# Reading a minibinder interface on a DUF4982 domain-containing protein

The binder covers a stretch of largely hydrophobic β-strands and a neighboring loop that carries both nonpolar and positively charged side chains. This surface belongs to the target, a DUF4982 domain-containing protein from Hymenobacter, and the sequence shown may be one domain of it. The binder is a helical miniprotein of 92 residues.

Target sequence: MQVLDIIALSPQETFIVGYPDGSVKAGPWELRVNGEPVATVEVTGEAQLEAGRKGKLAPPRAVVCRGPVDKRAIDFTRDEVTLVRLG

Starting binder sequence: NNYGGLSKEKFELLLKTLYDVLLAQFGDPAKAKRIQAAFKKVFQKLGKDDLEDILDFLMDPSKTASFKLAFAFIFLRANGVDIKEVVDLIEQ

Modelled complex:
């Protein structure tokens, strides 16, 4: 999946914002920057962020992972950031 | 308009609901107020139906504070809305 941003709201949960290519299976996924592996993340599933669609903005999509993800070396405006399921 | 596409009463409800979620998540009234103010600037630029979608999700008692904040962040971010100030404050 392509990744737009990463946000940690607590030490226990990090949200990876992007466009999943299909169903999101729990398990290990690999974060890649410009094709290079930079981290393995423990994905717990797709965030259940569905809401009524009265407005014109598209529904949000994200995956949830356990624990922190270090994004300090990532520039989301320049880098191609992807998340790939392992296995 | 200071209320985006909402009435004053609904906009104030949106901000109060958001504040309650922020306080529950972070446990810090000053941080919650700063983030609320940053979200307010963003909400003032949105239309009625988009703001109602956000309010409805924030009021859903079956969701945790973490998921409610993720919704607001991801909904705006995925649609190209500039939320840099919000992100910076959350990550402090």
């Amino acid at each position: 999946m392509q990744v737009l941003d990463i946000i940690a709201l607590s030490p226990q949960e990090t949200f990876i914002v992007g466009y999943p290519d299909g169903s999101v299976k729990a398990g290990p996924w690999e974060l890649r920057v410009n094709g290079e592996p930079v981290a393995t993340v423990e994905v717990t599933g797709e965030a259940q962020l569905e809401a009524g669609r009265k407005g014109k903005l598209a529904p949000p999509r994200a995956v949830v992972c356990r624990g922190p993800v270090d994004k300090r070396a990532i520039d989301f405006t320049r880098d191609e950031v992807t998340l790939v399921r392992l296995g | 308009n200071n209320y985006g596409g909402l009435s004053k009463e609904k906009f104030e409800l949106l901000l109060k609901t958001l504040y309650d979620v922020l306080l529950a998540q972070f446990g810090d009234p000053a941080k919650a107020k700063r983030i609320q103010a940053a979200f307010k600037k963003v909400f003032q630029k949105l239309g009625k139906d988009d703001l109602e979608d956000i309010l409805d999700f924030l009021m859903d008692p079956s969701k945790t504070a973490s998921f409610k904040l993720a919704f607001a962040f991801i909904f705006l971010r995925a649609n190209g809305v500039d939320i840099k100030e919000v992100v910076d404050l959350i990550e402090q």

At the start, binder helix 4 lies across the target's strand residues I7, F15 and V17 and reaches loop residues L49 and P60. Binder helix 3 presents acidic side chains to the loop around target K54.

All structures and changes in binding described here come from computation, and none has been checked by experiment. Each trial applies one or more swaps to the parent sequence, meaning the best design so far, and is compared with it.

## Trial 1: N79H

Binder N79, on helix 4, rests against target L57 and A58 and hydrogen-bonds to the A58 backbone. The swap to histidine is predicted to destabilize the complex, so N79 stays. The variant cannot be placed reliably on the target, which leaves its contacts unknown. The larger ring may be unable to reproduce the amide's hydrogen bond.

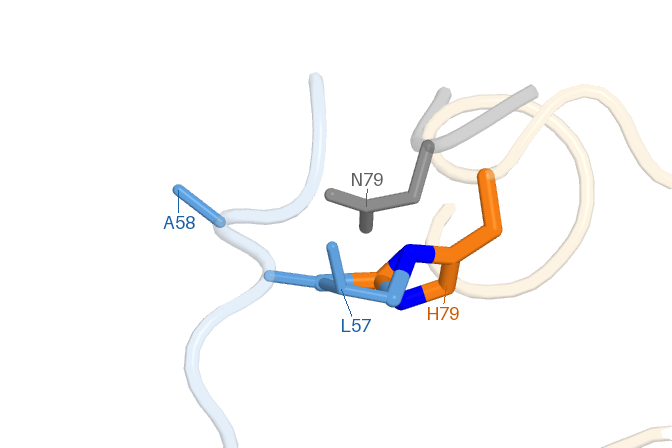
N79H beside target L57 and A58, with the old side chain in gray, the new one in orange and target residues in blue. Dashes in these pictures mark polar contacts in a single prediction; the text follows the consensus of the predictions, so the two can differ.

## Trial 2: D50S

In helix 3, binder D50 touches target G55 and L57 and hydrogen-bonds to the backbone of K56 and L57. Serine here is predicted to destabilize the complex and is not kept. No dependable bound structure emerges, but a short, neutral side chain plausibly holds this basic loop less well than a carboxylate.

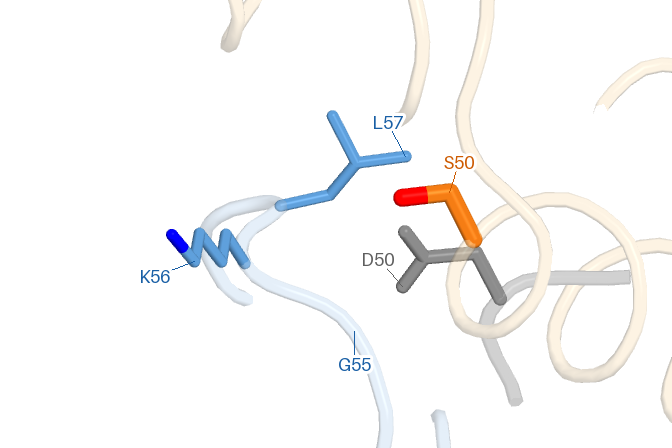
D50S with target G55, K56 and L57.

## Trial 3: F67N

Binder F67, on helix 4, lies against target F15, A47 and L49. Replacing it with asparagine is predicted to stabilize the complex, and F67N enters the parent sequence. N67 only grazes target F15, Q48 and L49, while binder D50 loses some loop contacts and D56 loses its salt bridge to target K54. These contacts do not explain the gain, though the ring may have been an awkward fit.

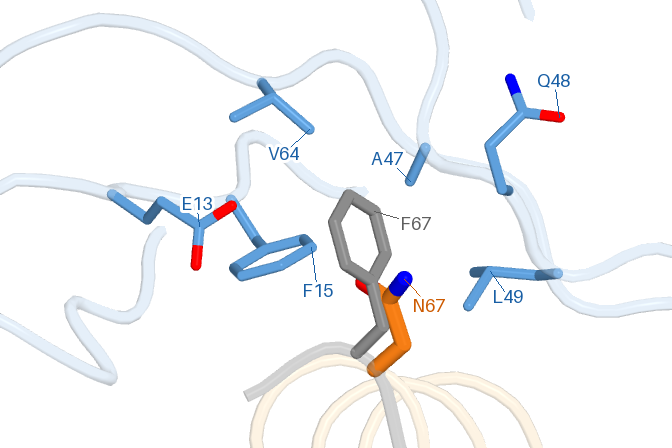
F67N among target F15, A47, Q48 and L49.

## Trial 4: F73Y

This swap adds a hydroxyl to binder F73, which sits on target I7. Predicted stability is essentially unchanged, and the parent sequence stands. Y73 keeps the I7 contact and hydrogen-bonds to target D5. Elsewhere, binder L69 reaches target L9, and binder D53 loses a salt bridge to target R53. The new hydrogen bond may do little more than replace bonds to water.

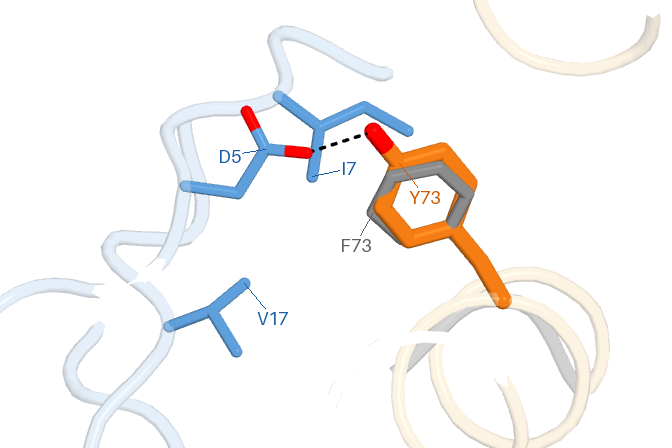
F73Y near target D5, I7 and V17.

## Trial 5: K63M+A70G

Binder K63, in a loop, just brushes target Q48 and E50, while A70 in helix 4 contacts target F15. Together the swaps are predicted to destabilize the complex greatly, and both are dropped. There is no trustworthy model of the new interface. Glycine removes the methyl group facing F15 and tends to loosen helices, making it a plausible cause, but the two effects are not separated.

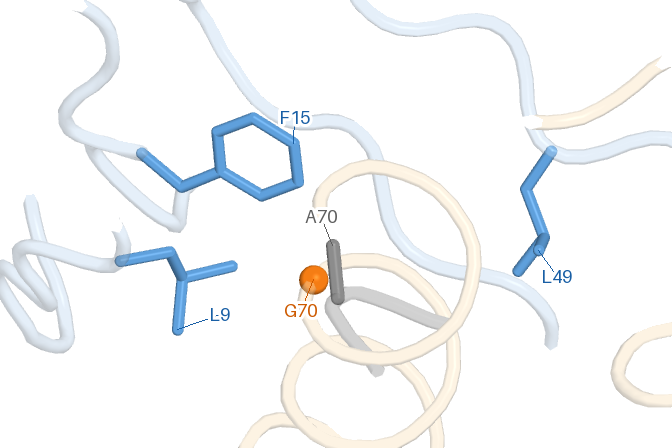
A70G with target L9, F15 and L49.

## Trial 6: I90E

Binder I90, on helix 5, touches target I7. Glutamate is predicted to leave the complex about as stable as before, so I90 remains. E90 forms a salt bridge with target K71, and binder D50 and D56 regain loop contacts, while the bridge from binder D53 to target R53 disappears. The gains and losses may roughly cancel.

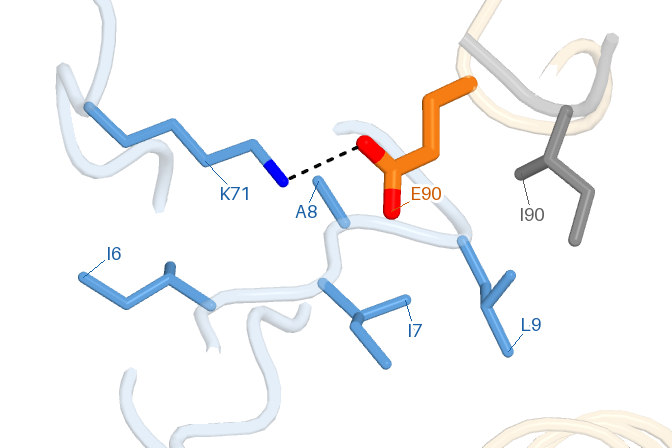
I90E near target I7, A8, L9 and K71.

## Trial 7: A70I

Binder A70 offers only a methyl group to target F15. Isoleucine is predicted to stabilize the complex, and A70I joins F67N in the parent sequence. I70 contacts both L9 and F15 of the target, and binder S66, N67 and F71 settle against target F15, L49 and A51, respectively. The larger side chain probably fills spare room over the hydrophobic strands, outweighing some lost contacts from helix 3.

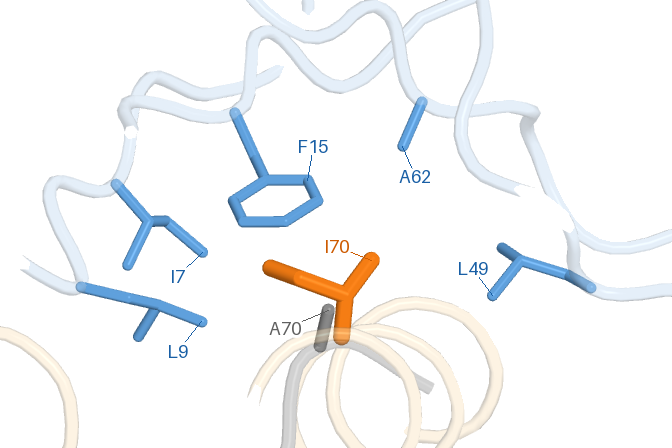
A70I among target I7, L9, F15, L49 and A62.

## Trial 8: K63Q

Binder K63 makes only glancing contact with target Q48 and E50. With glutamine there, the prediction shows no appreciable change in stability, and the swap is not carried forward. Q63 hydrogen-bonds to the backbone of target Q48, while binder F71 loses contact with target L49. A polar bond at the edge of the interface may be worth little.

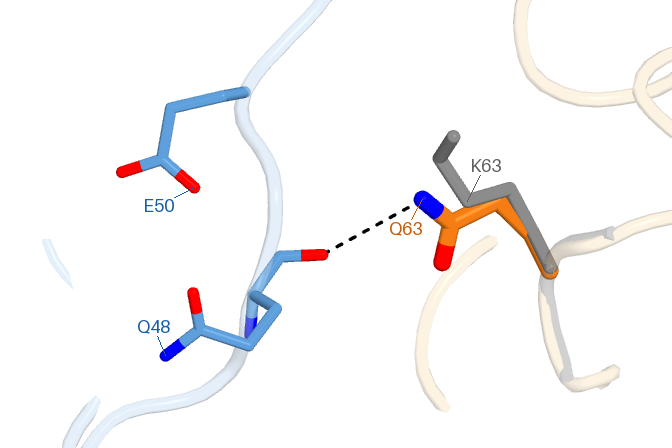
K63Q beside target Q48 and E50.

## Trial 9: N67D

Binder N67 now leans on target L49. Aspartate, similar in shape but negatively charged, is predicted to destabilize the complex, so asparagine is retained. D67 still touches L49, and the contacts alone offer no explanation. A likely cost is stripping water from a charge beside a nonpolar surface. Of the three residues seen here, the small, neutral one fares best.

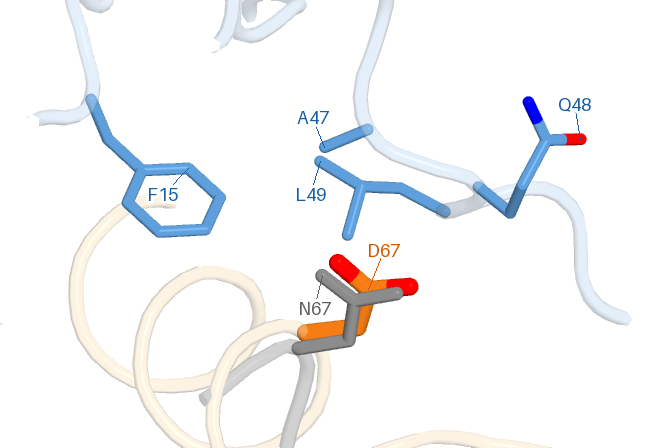
N67D with target F15, A47, Q48 and L49.

## Trial 10: E52Y

Binder E52, on helix 3, forms a salt bridge with target K54. The tyrosine swap is predicted to destabilize the complex and is set aside. Y52 hardly reaches K54 and has no charge to pair with it, so loss of the salt bridge is the simplest reading.

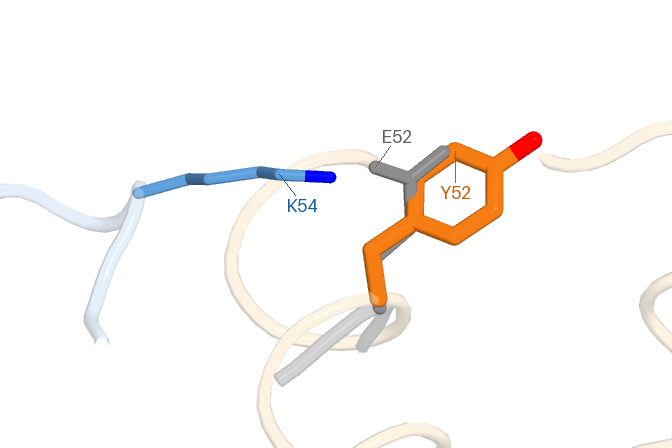
E52Y next to target K54.

## Trial 11: F57M

The ring of binder F57, also on helix 3, covers target L49 and A51. Methionine is predicted to destabilize the complex, leaving the parent sequence as it is. M57 keeps L49 but loses A51. Binder D50 and K63 gain loop contacts, while helix 5 loses contacts with target A8 and L9. A flexible chain may cover this patch less well than a broad, rigid ring.

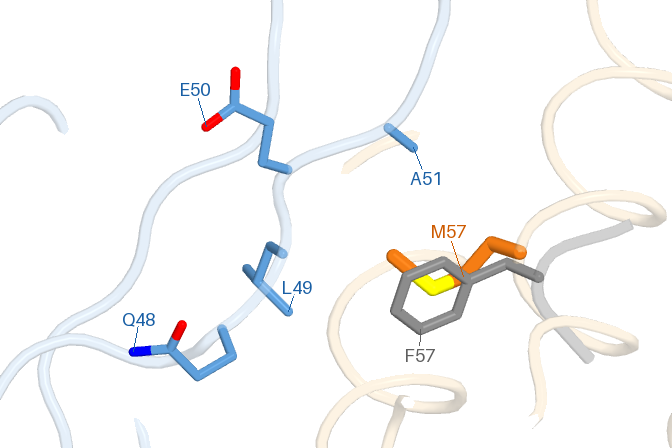
F57M beside target Q48, L49, E50 and A51.

## Trial 12: S66W

Binder S66, on helix 4, hydrogen-bonds to target E13 and sits against F15. Tryptophan is predicted to destabilize the complex severely, and serine stays. The variant's position on the target is too uncertain to interpret. Most likely the bulky indole has no room where the helix runs close to the strands.

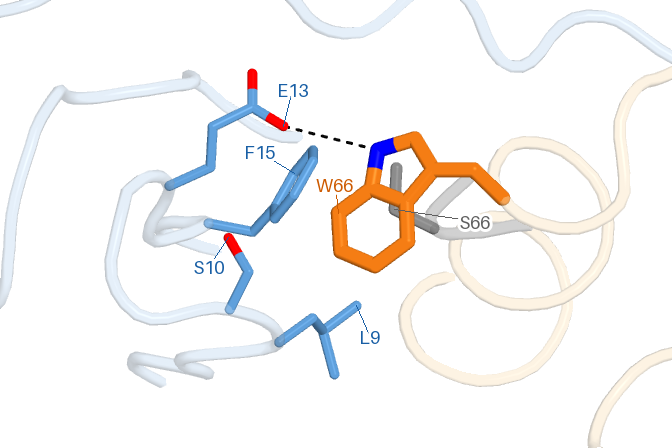
S66W with target L9, S10, E13 and F15.

## Trial 13: F57H

Here binder F57, resting on target L49 and A51, becomes histidine. This is predicted to destabilize the complex, so F57 is retained. H57 only skims target L49 and E50, and binder D53 and F75 lose packing against target R53. Taken with the methionine result, this suggests that the site prefers a ring that is both large and nonpolar.

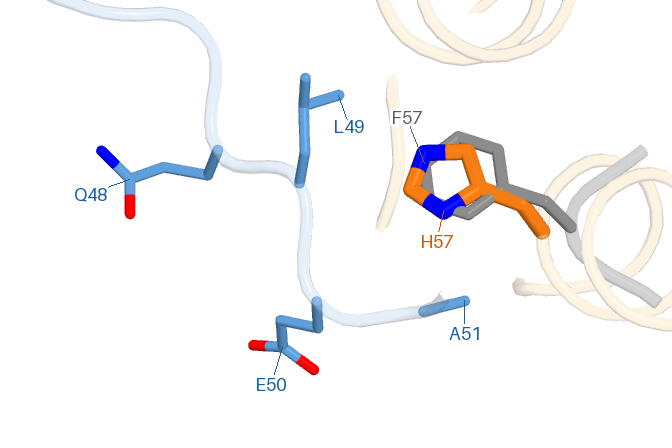
F57H beside target Q48, L49, E50 and A51.

## Trial 14: L69I+F75I

Both swaps lie in helix 4, where binder L69 scarcely reaches target L9 and F75 leans on target R53. The pair is predicted to stabilize the complex greatly, and both enter the parent sequence.

I69 now sits against L9, and I75 contacts target R53 and P59. Binder F26 also reaches L9, while binder D50 and D53 form salt bridges with target R53. Better packing around L9 may contribute, as may freeing the arginine from a bulky ring, but neither swap can be credited alone.

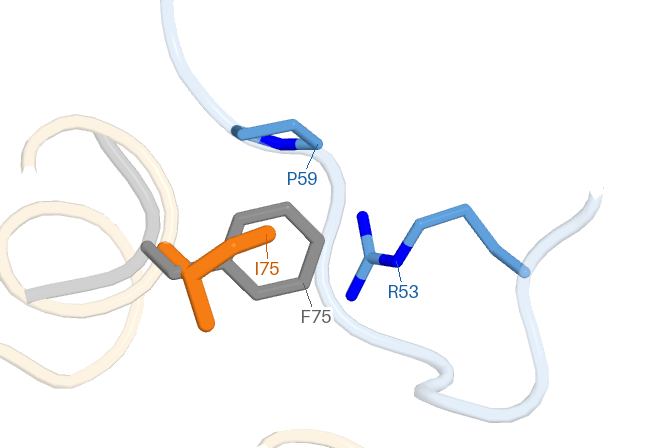
F75I with target R53 and P59.

## Trial 15: D49H

Binder D49, on helix 3, lies against target K54. A histidine here is predicted to destabilize the complex and is not adopted. H49 still touches K54, though binder F26 loses its contact with target L9. Even without a salt bridge, the aspartate's negative charge probably helps attract the basic loop.

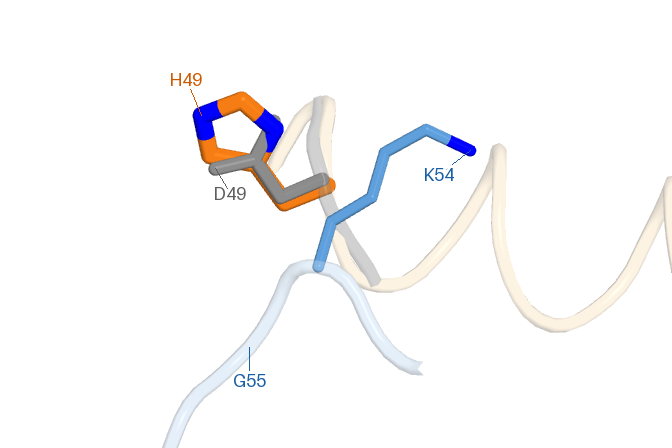
D49H near target K54 and G55.

## Trial 16: S66A

This swap removes the hydroxyl of binder S66, a residue that bonds to target E13 and touches F15. The complex is predicted to be about equally stable, and the parent sequence keeps serine. A66 retains the F15 contact without the hydrogen bond. Alongside the tryptophan result, this implies that small size matters more here than the bond does.

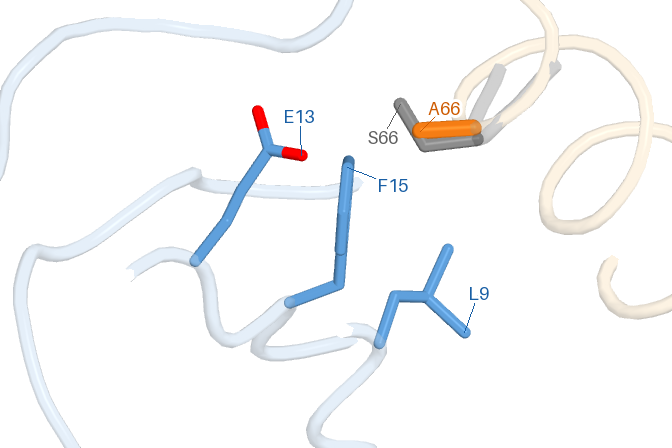
S66A with target L9, E13 and F15.

## Trial 17: D53W+I90M

Binder D53 lies against target R53 and K54, forms a salt bridge with R53 and hydrogen-bonds to the backbone of K54 and G55. Binder I90 now touches target L9. The combined swaps are predicted to have little net effect on stability, and neither is kept.

W53 spreads over target R53, K54, G55 and P60, and M90 stays on L9. The salt bridges from binder D50, E52 and D53 vanish, while binder F71 and I74 gain contacts with target P60 and V17. Added packing may compensate for lost charge pairing, although the swaps are not tested separately.

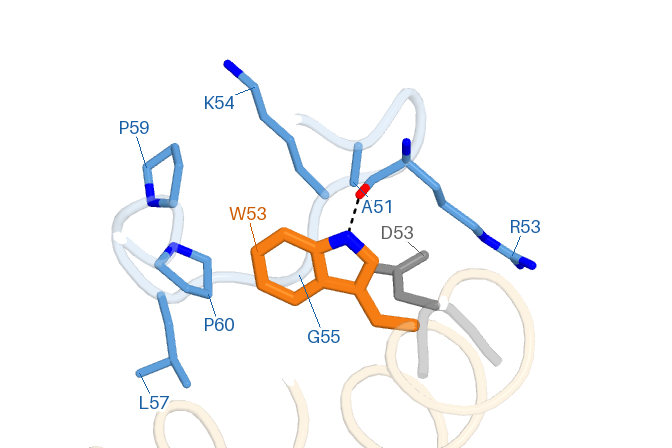
D53W among target R53, K54, G55 and P60.

## Trial 18: F73A

Binder F73 rests its ring on target I7. Trimming it to alanine is predicted to stabilize the complex, and F73A joins the parent sequence. A73 has little contact with I7, but binder I70 shifts from target L9 to I7, S66 reaches L9 and F71 reaches target P60. Binder F26 and I74 lose contacts with target L9 and L49, respectively. Since tyrosine behaves like phenylalanine here, removing the ring may let helix 4 seat more comfortably.

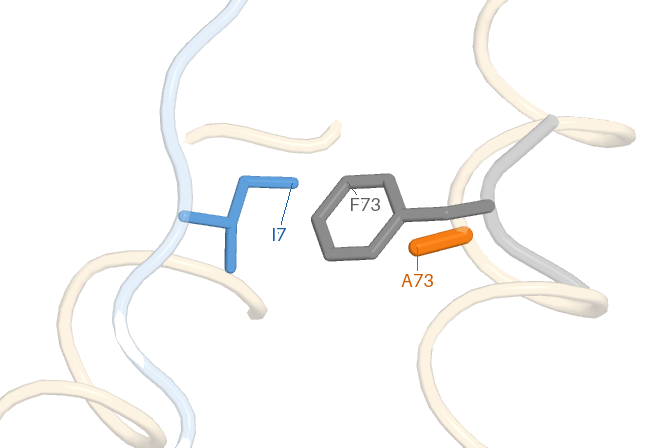
F73A beside target I7.

## Trial 19: D53E+I75Y

Binder D53 pairs with target R53 and bonds to the backbone of K54 and G55, while binder I75 now contacts target P60. A large destabilization of the complex is predicted, and both swaps are discarded. E53 only brushes target A51 and R53, and Y75 hardly meets target K56. Binder Q25, D49 and D50 also lose their links to target L9, K54 and R53, respectively. The larger side chains may push the loop away, though the share of each is unknown.

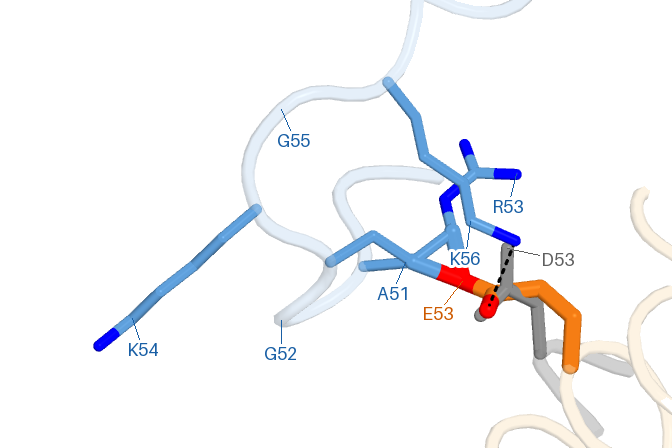
D53E along the target loop from A51 to K56.

## What the target wants from a binder

The best design of the series comes from trial 18 and carries F67N+L69I+A70I+F73A+F75I. Its complex is predicted to be far more stable than the starting one, and its interface is modelled with confidence.

Final binder sequence: NNYGGLSKEKFELLLKTLYDVLLAQFGDPAKAKRIQAAFKKVFQKLGKDDLEDILDFLMDPSKTASNKIIFAAIILRANGVDIKEVVDLIEQ

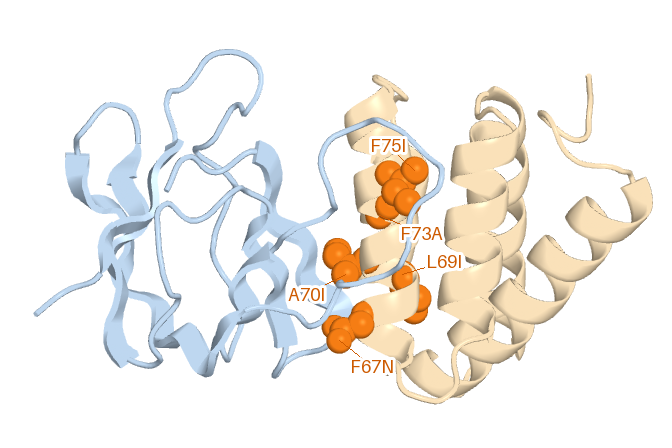
The whole final complex, with the target in pale blue, the binder in pale orange and side chains that differ from the start as orange spheres.

The predictions favor a helix 4 that meets the target largely through branched, nonpolar side chains. Binder I69, I70, I74 and I75, together with F71, cover target I7, L9, F15, V17, L49 and P60. Of these, only I70 is supported by a single swap. Around them, the predictions prefer smaller binder residues: serine or alanine at 66, neutral asparagine at 67 and alanine at 73.

Facing target R53 and K54, the predictions favor an acidic helix 3, with binder D49, D50 and E52 retained. Binder D53 fits there too, although tryptophan is tolerated alongside I90M. Phenylalanine is preferred at binder position 57, over target L49 and A51, and asparagine at 79, beside target L57. Binder Q25, R77 and E91 add modelled polar links to target L9, D5 and K71 but are never varied, while positions 63 and 90 each accept a polar replacement.

The predictions argue against bulky rings at binder positions 66, 67 and 73, a negative charge at 67, and removing the acids at 49, 50 and 52. They also disfavor K63M+A70G and D53E+I75Y as pairs. Overall, they reward side chains whose size and charge suit the local surface more than they reward an extra hydrogen bond or salt bridge at the rim.